Client: Here is a nanobody aimed at a Bacillales protein annotated as an amino acid transporter.

Target: MSFEQCQYVTSLMAKFNKTWFIAGGWAIDLFMEKETREHKDIEIAIYRKDQLNLKTYLRELDFRKVIKSEFHNWENEFLELPIHEIHATNKSNGDKIEVLLNESKDNDWEFRRDLRICSPLNSVWSYSETGIPYLNPEIVLLYKAKNTREKDHQDFITVKDHLDNKKRQWLKSALELHEPEHKWIQFLI

Starting nanobody: QVQLVESGGGLVQAGGSLRLSCAASGRTFKKYLMAWFRQAPGKEREFVAAVLSKGFPFYADSVKGRFTISRDNAKNTVFLQMNSLKPEDTAVYYCAARDLRTFGLDVDAFAYWGQGTQVTVSS

Predicted structure:
């Protein structure tokens, strides 16, 4: 059964009443409607303001925050930037979910690395044919543009011709602001 | 705008089975998460089961293994197969629809409701 990890997370999050979506490489595959490569981890995103709602909702899981690539216990404090990554582990089976804290202000999503880049909250994610919410690929690729790895470049090549003109121009404009020297810009026409 | 009409309720003995149907009218049935809720006399309406547009189901713990939710997008219909019924399953069962852009399975997440169908399980 394809997308088994995504379906598991969707079941886990079914009663969570705040916005969340699959992020990272799995979001690319959900957009493409097929598994385009192997993925080791599953990432979801929530808005920073909803972090304590998530902690309460998943209180049975073990939460760790990431500071400078190191894991620390997450007690009861509200996490602020630059902290943007937390890991949740199911104690009973060891399953892990990466949770990315996205920024929102009023009715806009904001790119944490460059606040000049934003979009209406409803325009940054979609749902798959099976109803799984996922971060739109142009935004996933924007995140991957910083320190682009080989697999990130492969994700770009896989996706670029499947982006409609609006998504391509959005990504191009965002890169021109944030990573003006990025090699992807020349391919976004 | 979706209109929902439930059917299939009735009186059944404990241990028996019943199949509820919900016919949906209006556009784009596939854009909704469909759900069943129930309300027993004197109690709040509670979640029973939900199904995503391509058939992925969710269940309340109290009904897991006994109830099966499904949907037919071509016929704009959602079903609830209820097996091994117990007297505590006695309630009015409501069909409900939630936009996929909304989150959660609480009553207030659902914008559209049917009028309900009575299920009575005798001991």
């Amino acid at each position: 059964m394809s997308f088994e990890q995504c379906q598991y997370v969707t079941s886990l999050m079914a009663k969570f009443n705040k916005t969340w979506f699959i992020a990272g490489g799995w979001a690319i595959d959900l957009f493409m409607e097929k598994e385009t490569r192997e993925h080791k981890d599953i990432e979801i995103a929530i808005y920073r303001k909803d972090q304590l709602n998530l902690k309460t909702y998943l209180r049975e899981l073990d939460f760790r925050k990431v500071i400078k690539s190191e894991f620390h216990n997450w007690e009861n404090e509200f996490l602020e930037l630059p902290i943007h990554e937390i890991h949740a582990t199911n104690k009973s089976n060891g399953d892990k979910i990466e949770v990315l804290l996205n920024e929102s202000k009023d009715n806009d999503w904001e790119f944490r690395r460059d606040l000049r880049i934003c979009s209406p909250l409803n325009s940054v994610w979609s749902y798959s044919e099976t109803g799984i919410p996922y971060l739109n690929p142009e935004i996933v690729l924007l995140y991957k543009a910083k320190n682009t790895r080989e697999k990130d470049h492969q994700d770009f090549i896989t996706v670029k011709d499947h982006l409609d003109n609006k998504k391509r121009q959005w990504l191009k404009s965002a890169l021109e602001l944030h990573e003006p020297e990025h090699k992807w810009i020349q391919f976004l026409i | 705008q979706v209109q929902l009409v439930e059917s299939g309720g009735g009186l059944v003995q404990a241990g028996g089975s019943l199949r509820l149907s919900c016919a949906a009218s209006g556009r784009t049935f596939k854009k909704y998460l469909m759900a069943w809720f129930r309300q027993a006399p004197g109690k709040e309406r509670e979640f029973v089961a939900a199904v995503l547009s391509k058939g992925f189901p969710f269940y309340a713990d109290s009904v897991k293994g006994r109830f099966t939710i499904s949907r037919d997008n071509a016929k704009n219909t959602v079903f609830l197969q209820m097996n091994s019924l117990k007297p505590e399953d006695t309630a009015v069962y409501y069909c409900a629809a939630r936009d996929l852009r909304t989150f959660g399975l609480d009553v207030d997440a659902f914008a559209y409701w049917g009028q309900g169908t009575q299920v009575t399980v005798s001991s």

How does it sit?

Consultant: Numbering each chain sequentially, the binder's CDR2 loop meets the target's helix around Ser11 and its Glu129 to Gly131 stretch. CDR3 reaches the target's Ala14 to Trp20 segment and the strand carrying Trp125 and Tyr127. Every structure and every shift in binding here is computed, with no measurement to confirm it. Each candidate is compared with the template, the best design so far.

Client: Take isoleucine in place of the binder's Phe103, which nestles against target Asn17 to Trp20, Trp125 and Pro133. Is that an improvement or a regression?

Consultant: A large predicted regression, with no reliable placement on the target. A smaller, branched side chain probably cannot fill the space the flat ring occupies.

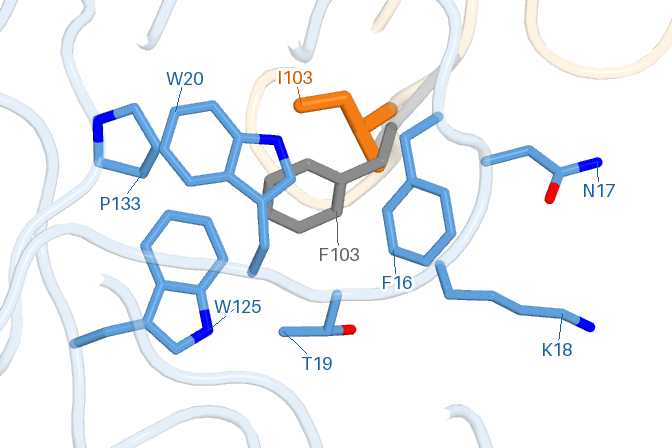
Isoleucine in place of Phe103, overlaid on the earlier pose near Trp20, Trp125 and Pro133, with the old side chain gray, the new orange and target residues blue. These views use one predicted model apiece and draw its polar contacts as dashes; only those that persist from model to model count as bonds in the text.

Client: Is proline in place of Ser53, which hydrogen-bonds to the target's Glu129 backbone, a gain or a loss?

Consultant: A predicted gain, and it becomes the template. Proline only grazes target Glu129 and Thr130, so contacts don't explain it; its ring may steady the loop.

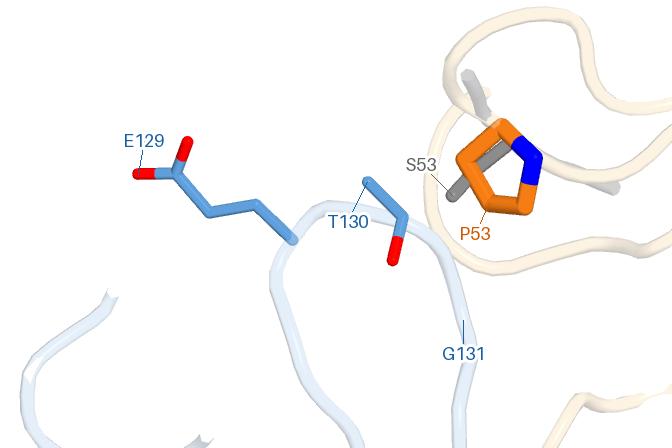
Proline in place of Ser53, beside target Glu129, Thr130 and Gly131.

Client: The binder's Lys30, in CDR1, has no lasting target contact. With arginine in its place, does the candidate bind less well?

Consultant: No, about as well by prediction, so lysine stays. Arginine keeps the positive charge and likewise leaves the target alone.

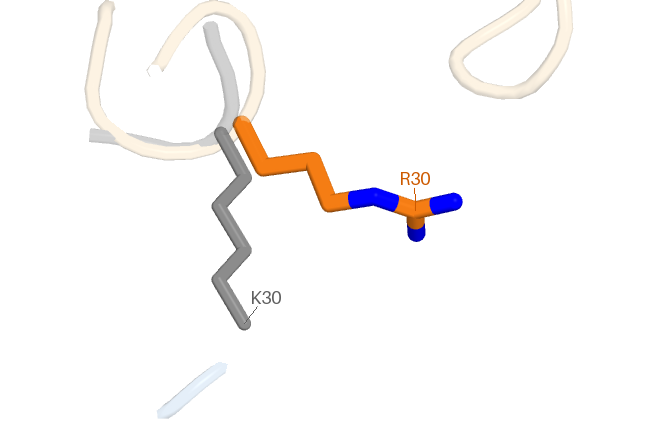
Arginine in place of Lys30, with no target residue close enough to draw.

Client: With leucine in place of Phe56, which now rests on target Gln7, would the binder hold more firmly?

Consultant: Yes, the model says more firmly, and the template takes this change. Leucine touches both Gln7 and Thr10, perhaps fitting the helix surface better than a rigid ring.

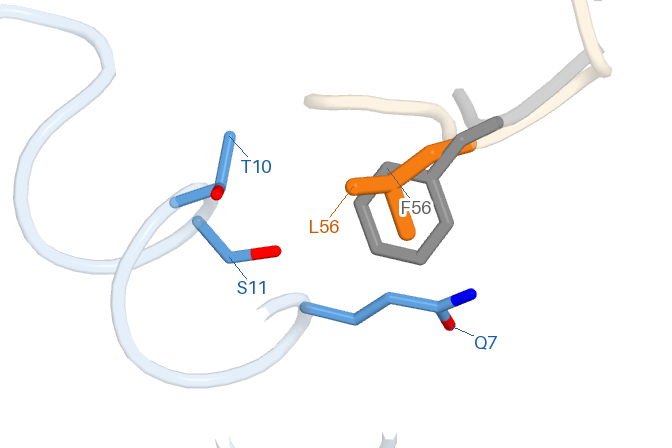
Leucine in place of Phe56, beside target Gln7, Thr10 and Ser11.

Client: Next is serine in place of Pro53, which brushes target Glu129 to Gly131. Stronger or weaker?

Consultant: Much weaker, as predicted. Serine rests against Thr130, while the binder's Lys54 loses its salt bridge to target Glu129. That fits the idea that proline holds the loop in shape.

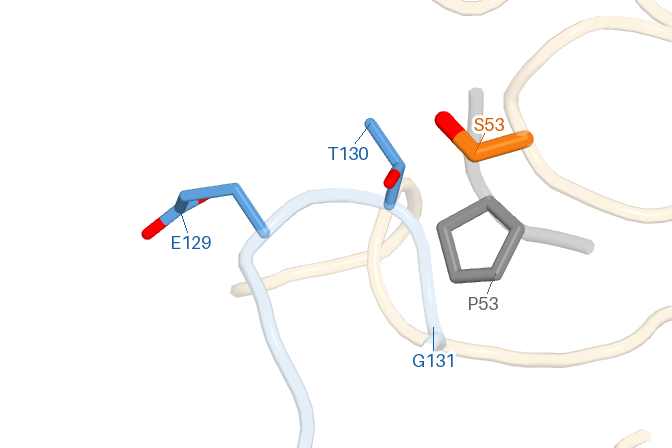
Serine in place of Pro53, beside target Glu129, Thr130 and Gly131.

Client: The binder's Thr102 makes no consistent target contact. Is valine in its place an improvement or a regression?

Consultant: Neither; it is predicted to be on par, and threonine stays. Valine has a similar shape and no regular contact either, so the hydroxyl seems to matter little.

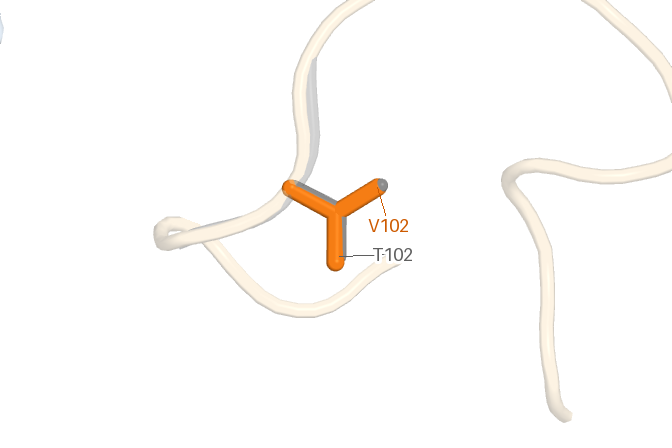
Valine in place of Thr102, with no target residue close enough to draw.

Client: What about arginine in place of Leu100, which lies against target Tyr127 and Gly131: gain or loss?

Consultant: A heavy predicted loss. Arginine finds no stable contact and the binder shifts, parting its Phe47, Lys54 and Leu56 from target Lys15, Glu129 and Thr10, respectively. A long, charged side chain probably suits this patch poorly.

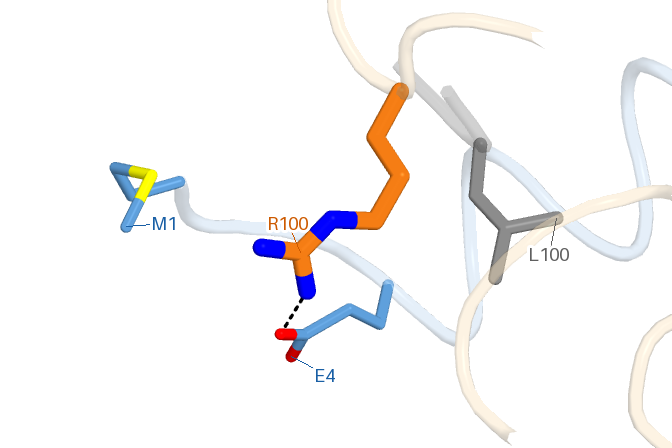
Arginine in place of Leu100, with the old binder overlaid on the new pose near target Met1 and Glu4.

Client: The binder's Gly104 forms a backbone-to-backbone hydrogen bond with target Phe16. Does alanine in its place bind less well?

Consultant: Yes, far less well in the prediction, which yields no trustworthy arrangement. Even a methyl group may crowd this close approach, or the loop may need backbone angles that favor glycine.

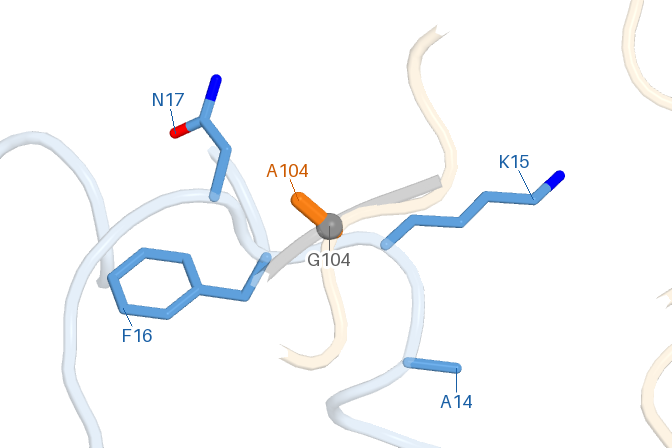
Alanine in place of Gly104, overlaid on the earlier pose near target Ala14 to Asn17.

Client: The binder's Arg101 hydrogen-bonds to the backbone of target Asn122 and Trp125, and leans on Trp125 and Tyr127. Would tyrosine in its place hold more firmly?

Consultant: No, much less firmly, according to the model. The binder moves, tyrosine has no settled contact, and binder Phe47 and Lys54 leave target Lys15 and Glu129. This template seems to accommodate the swap poorly, though the contacts don't establish why.

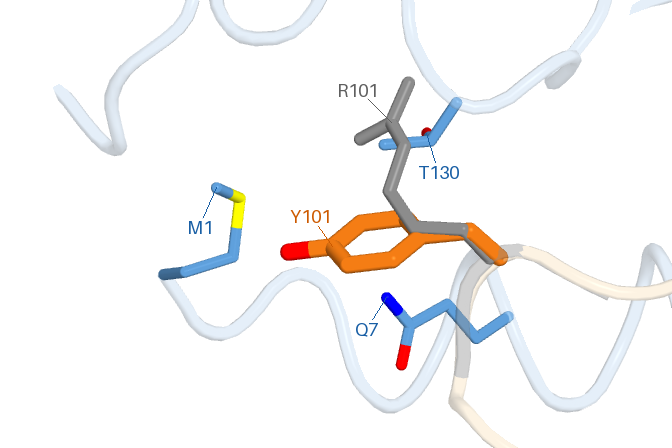
Tyrosine in place of Arg101, with the old binder overlaid on the new pose near target Met1, Gln7 and Thr130.

Client: Consider glycine in place of Phe58, which covers target Thr10, Ser11 and Ala14. Stronger or weaker?

Consultant: Predicted to be far weaker, with no dependable binding position. Removing the ring probably strips away a broad contact with the helix and may loosen the binder's own backbone.

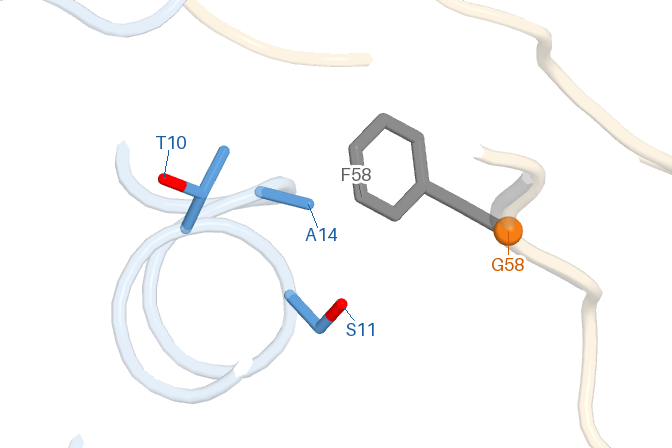
Glycine in place of Phe58, overlaid on the earlier pose near target Thr10, Ser11 and Ala14.

Client: The binder's Lys54 touches target Glu129 and Thr130, with a salt bridge to the former. Is glycine in its place an improvement or a regression?

Consultant: A predicted improvement, giving a new template. Glycine's backbone hydrogen-bonds to that of Thr130, and the binder's Pro53 now settles against target Thr130 and Gly131. This closer fit apparently outweighs the salt bridge.

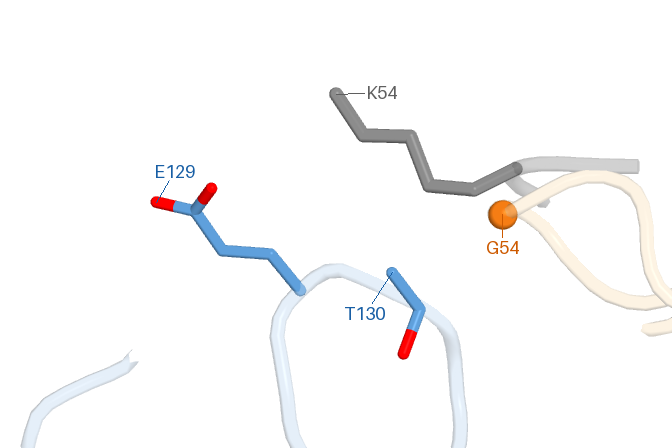
Glycine in place of Lys54, beside target Glu129 and Thr130.

Client: Is glutamine in place of Arg101, with its bonds to target Asn122 and Trp125 and its packing on Trp125 and Tyr127, a gain or a loss?

Consultant: Seemingly a wash in the model, so arginine stays. Glutamine keeps the packing without the hydrogen bonds, suggesting that those bonds and the charge are dispensable in this template.

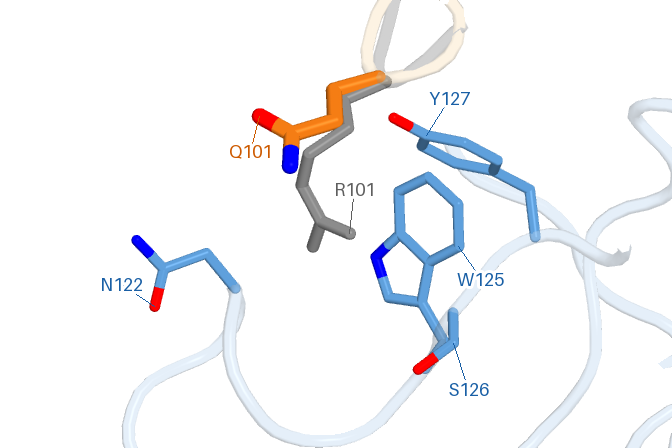
Glutamine in place of Arg101, beside target Asn122, Trp125 and Tyr127.

Client: Does aspartate in place of Leu52, which sits against target Gly131, bind less well?

Consultant: Yes, far less well by prediction, and no convincing complex emerges. Burying a negative charge where leucine made a nonpolar contact is probably costly.

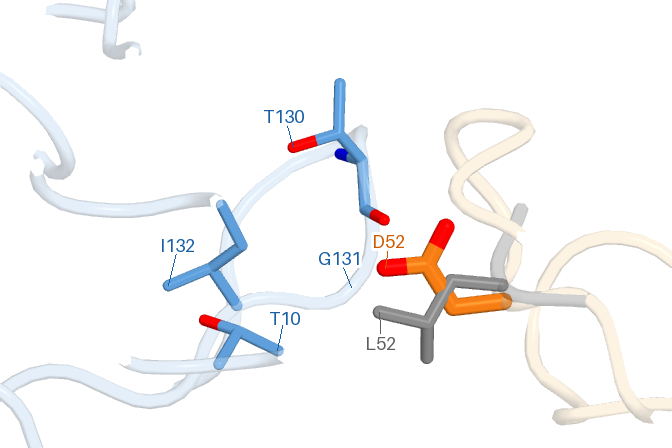
Aspartate in place of Leu52, overlaid on the earlier pose near target Thr10, Thr130 and Gly131.

Client: On the present template, Gly104 still bonds to the target's Phe16 backbone. Would alanine in its place hold more firmly?

Consultant: No, the computed hold is again much poorer, without a credible placement. The altered CDR2 apparently does nothing to ease the need for glycine here.

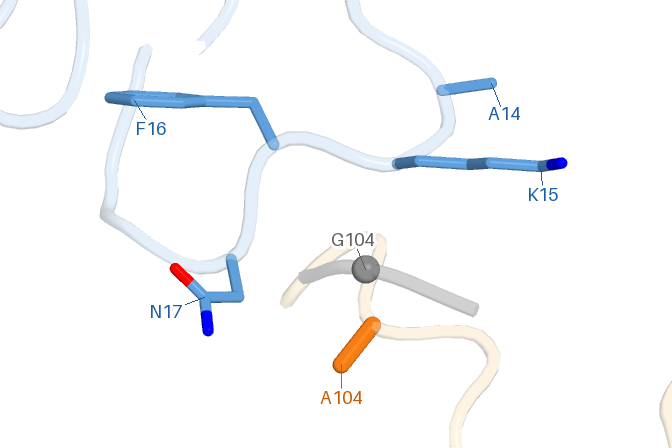
Alanine in place of Gly104, beside target Ala14 to Asn17.

Client: And threonine in place of Gly104, at that same bond to Phe16: stronger or weaker?

Consultant: Far weaker in the model, which cannot place the binder with any certainty. Both a methyl and a branched polar group fare badly, suggesting that the difficulty is having a side chain at all.

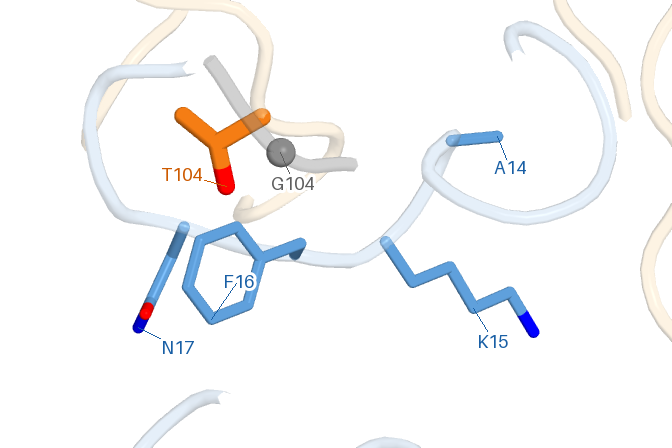
Threonine in place of Gly104, beside target Ala14 to Asn17.

Client: With Gly54 in the template, Arg101 still contacts target Asn122, Trp125 and Tyr127. Is tyrosine in its place an improvement or a regression?

Consultant: Neither; it is predicted to be on par, and is not kept. This time tyrosine lies against Trp125 and Tyr127. The two tyrosine candidates differ only at binder position 54, so glycine there may anchor the binder well enough to tolerate the swap.

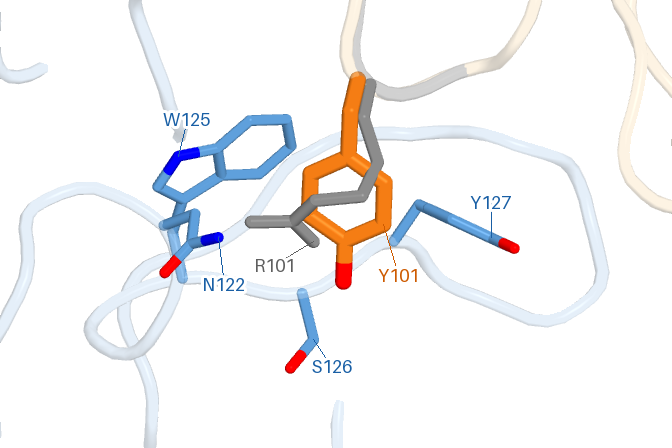
Tyrosine in place of Arg101, beside target Asn122, Trp125 and Tyr127.

Client: Is lysine in place of Arg101, facing those same target residues, a gain or a loss?

Consultant: Seemingly neither, as computed, and the template stands. Lysine reproduces the hydrogen bonds to Asn122 and Trp125 and the packing on Trp125 and Tyr127, plausibly because it is also long and positively charged.

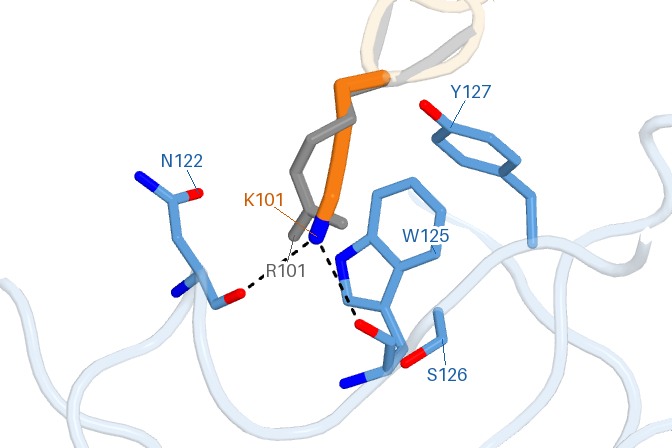
Lysine in place of Arg101, beside target Asn122, Trp125 and Tyr127.

Client: The binder's Leu105 rests on target Ala14 and Lys15. Does lysine in its place bind less well?

Consultant: Yes, far less well by prediction, with no well-defined docking position. It likely sacrifices nonpolar packing while bringing a positive charge near the target's own Lys15.

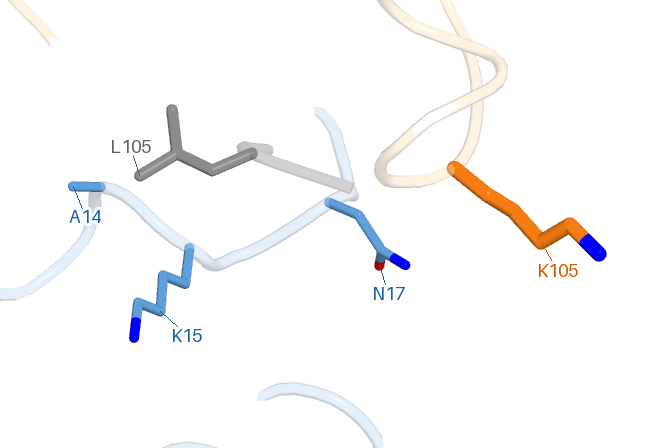
Lysine in place of Leu105, overlaid on the earlier pose near target Ala14, Lys15 and Asn17.

Client: Which design comes out best?

Consultant: The one with proline in place of Ser53, glycine in place of Lys54 and leucine in place of Phe56. It is predicted to bind far better than the start, with a confidently modelled interface.

Final nanobody: QVQLVESGGGLVQAGGSLRLSCAASGRTFKKYLMAWFRQAPGKEREFVAAVLPGGLPFYADSVKGRFTISRDNAKNTVFLQMNSLKPEDTAVYYCAARDLRTFGLDVDAFAYWGQGTQVTVSS

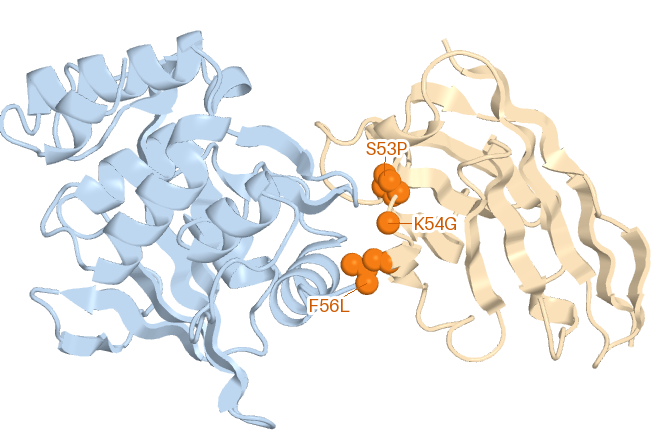
The final complex, with the target pale blue, the binder pale orange and the side chains that differ from the start as orange spheres.

Client: So what does this target want from a binder?

Consultant: The predictions favor nonpolar packing combined with close backbone pairing. In CDR3, that means the aromatic Phe103 against target Trp20, Trp125 and Pro133, with Gly104 bonding to target Phe16. Binder Leu100 covers target Tyr127 and Gly131, and Leu105 covers Ala14 and Lys15.

In CDR2, they favor Leu52 on target Gly131, a rigid Pro53, and Gly54 pairing with the target's Thr130 backbone. Binder Leu56 and Phe58 lie along the target helix from Gln7 to Ala14.

Binder positions 30 and 102 accept the conservative changes tried. With Gly54 present, position 101 accepts arginine, lysine, glutamine or tyrosine, all packing on target Trp125 and Tyr127. The predictions argue against charges at binder positions 52, 100 and 105, against shrinking Phe58 or Phe103, and against adding a side chain at Gly104.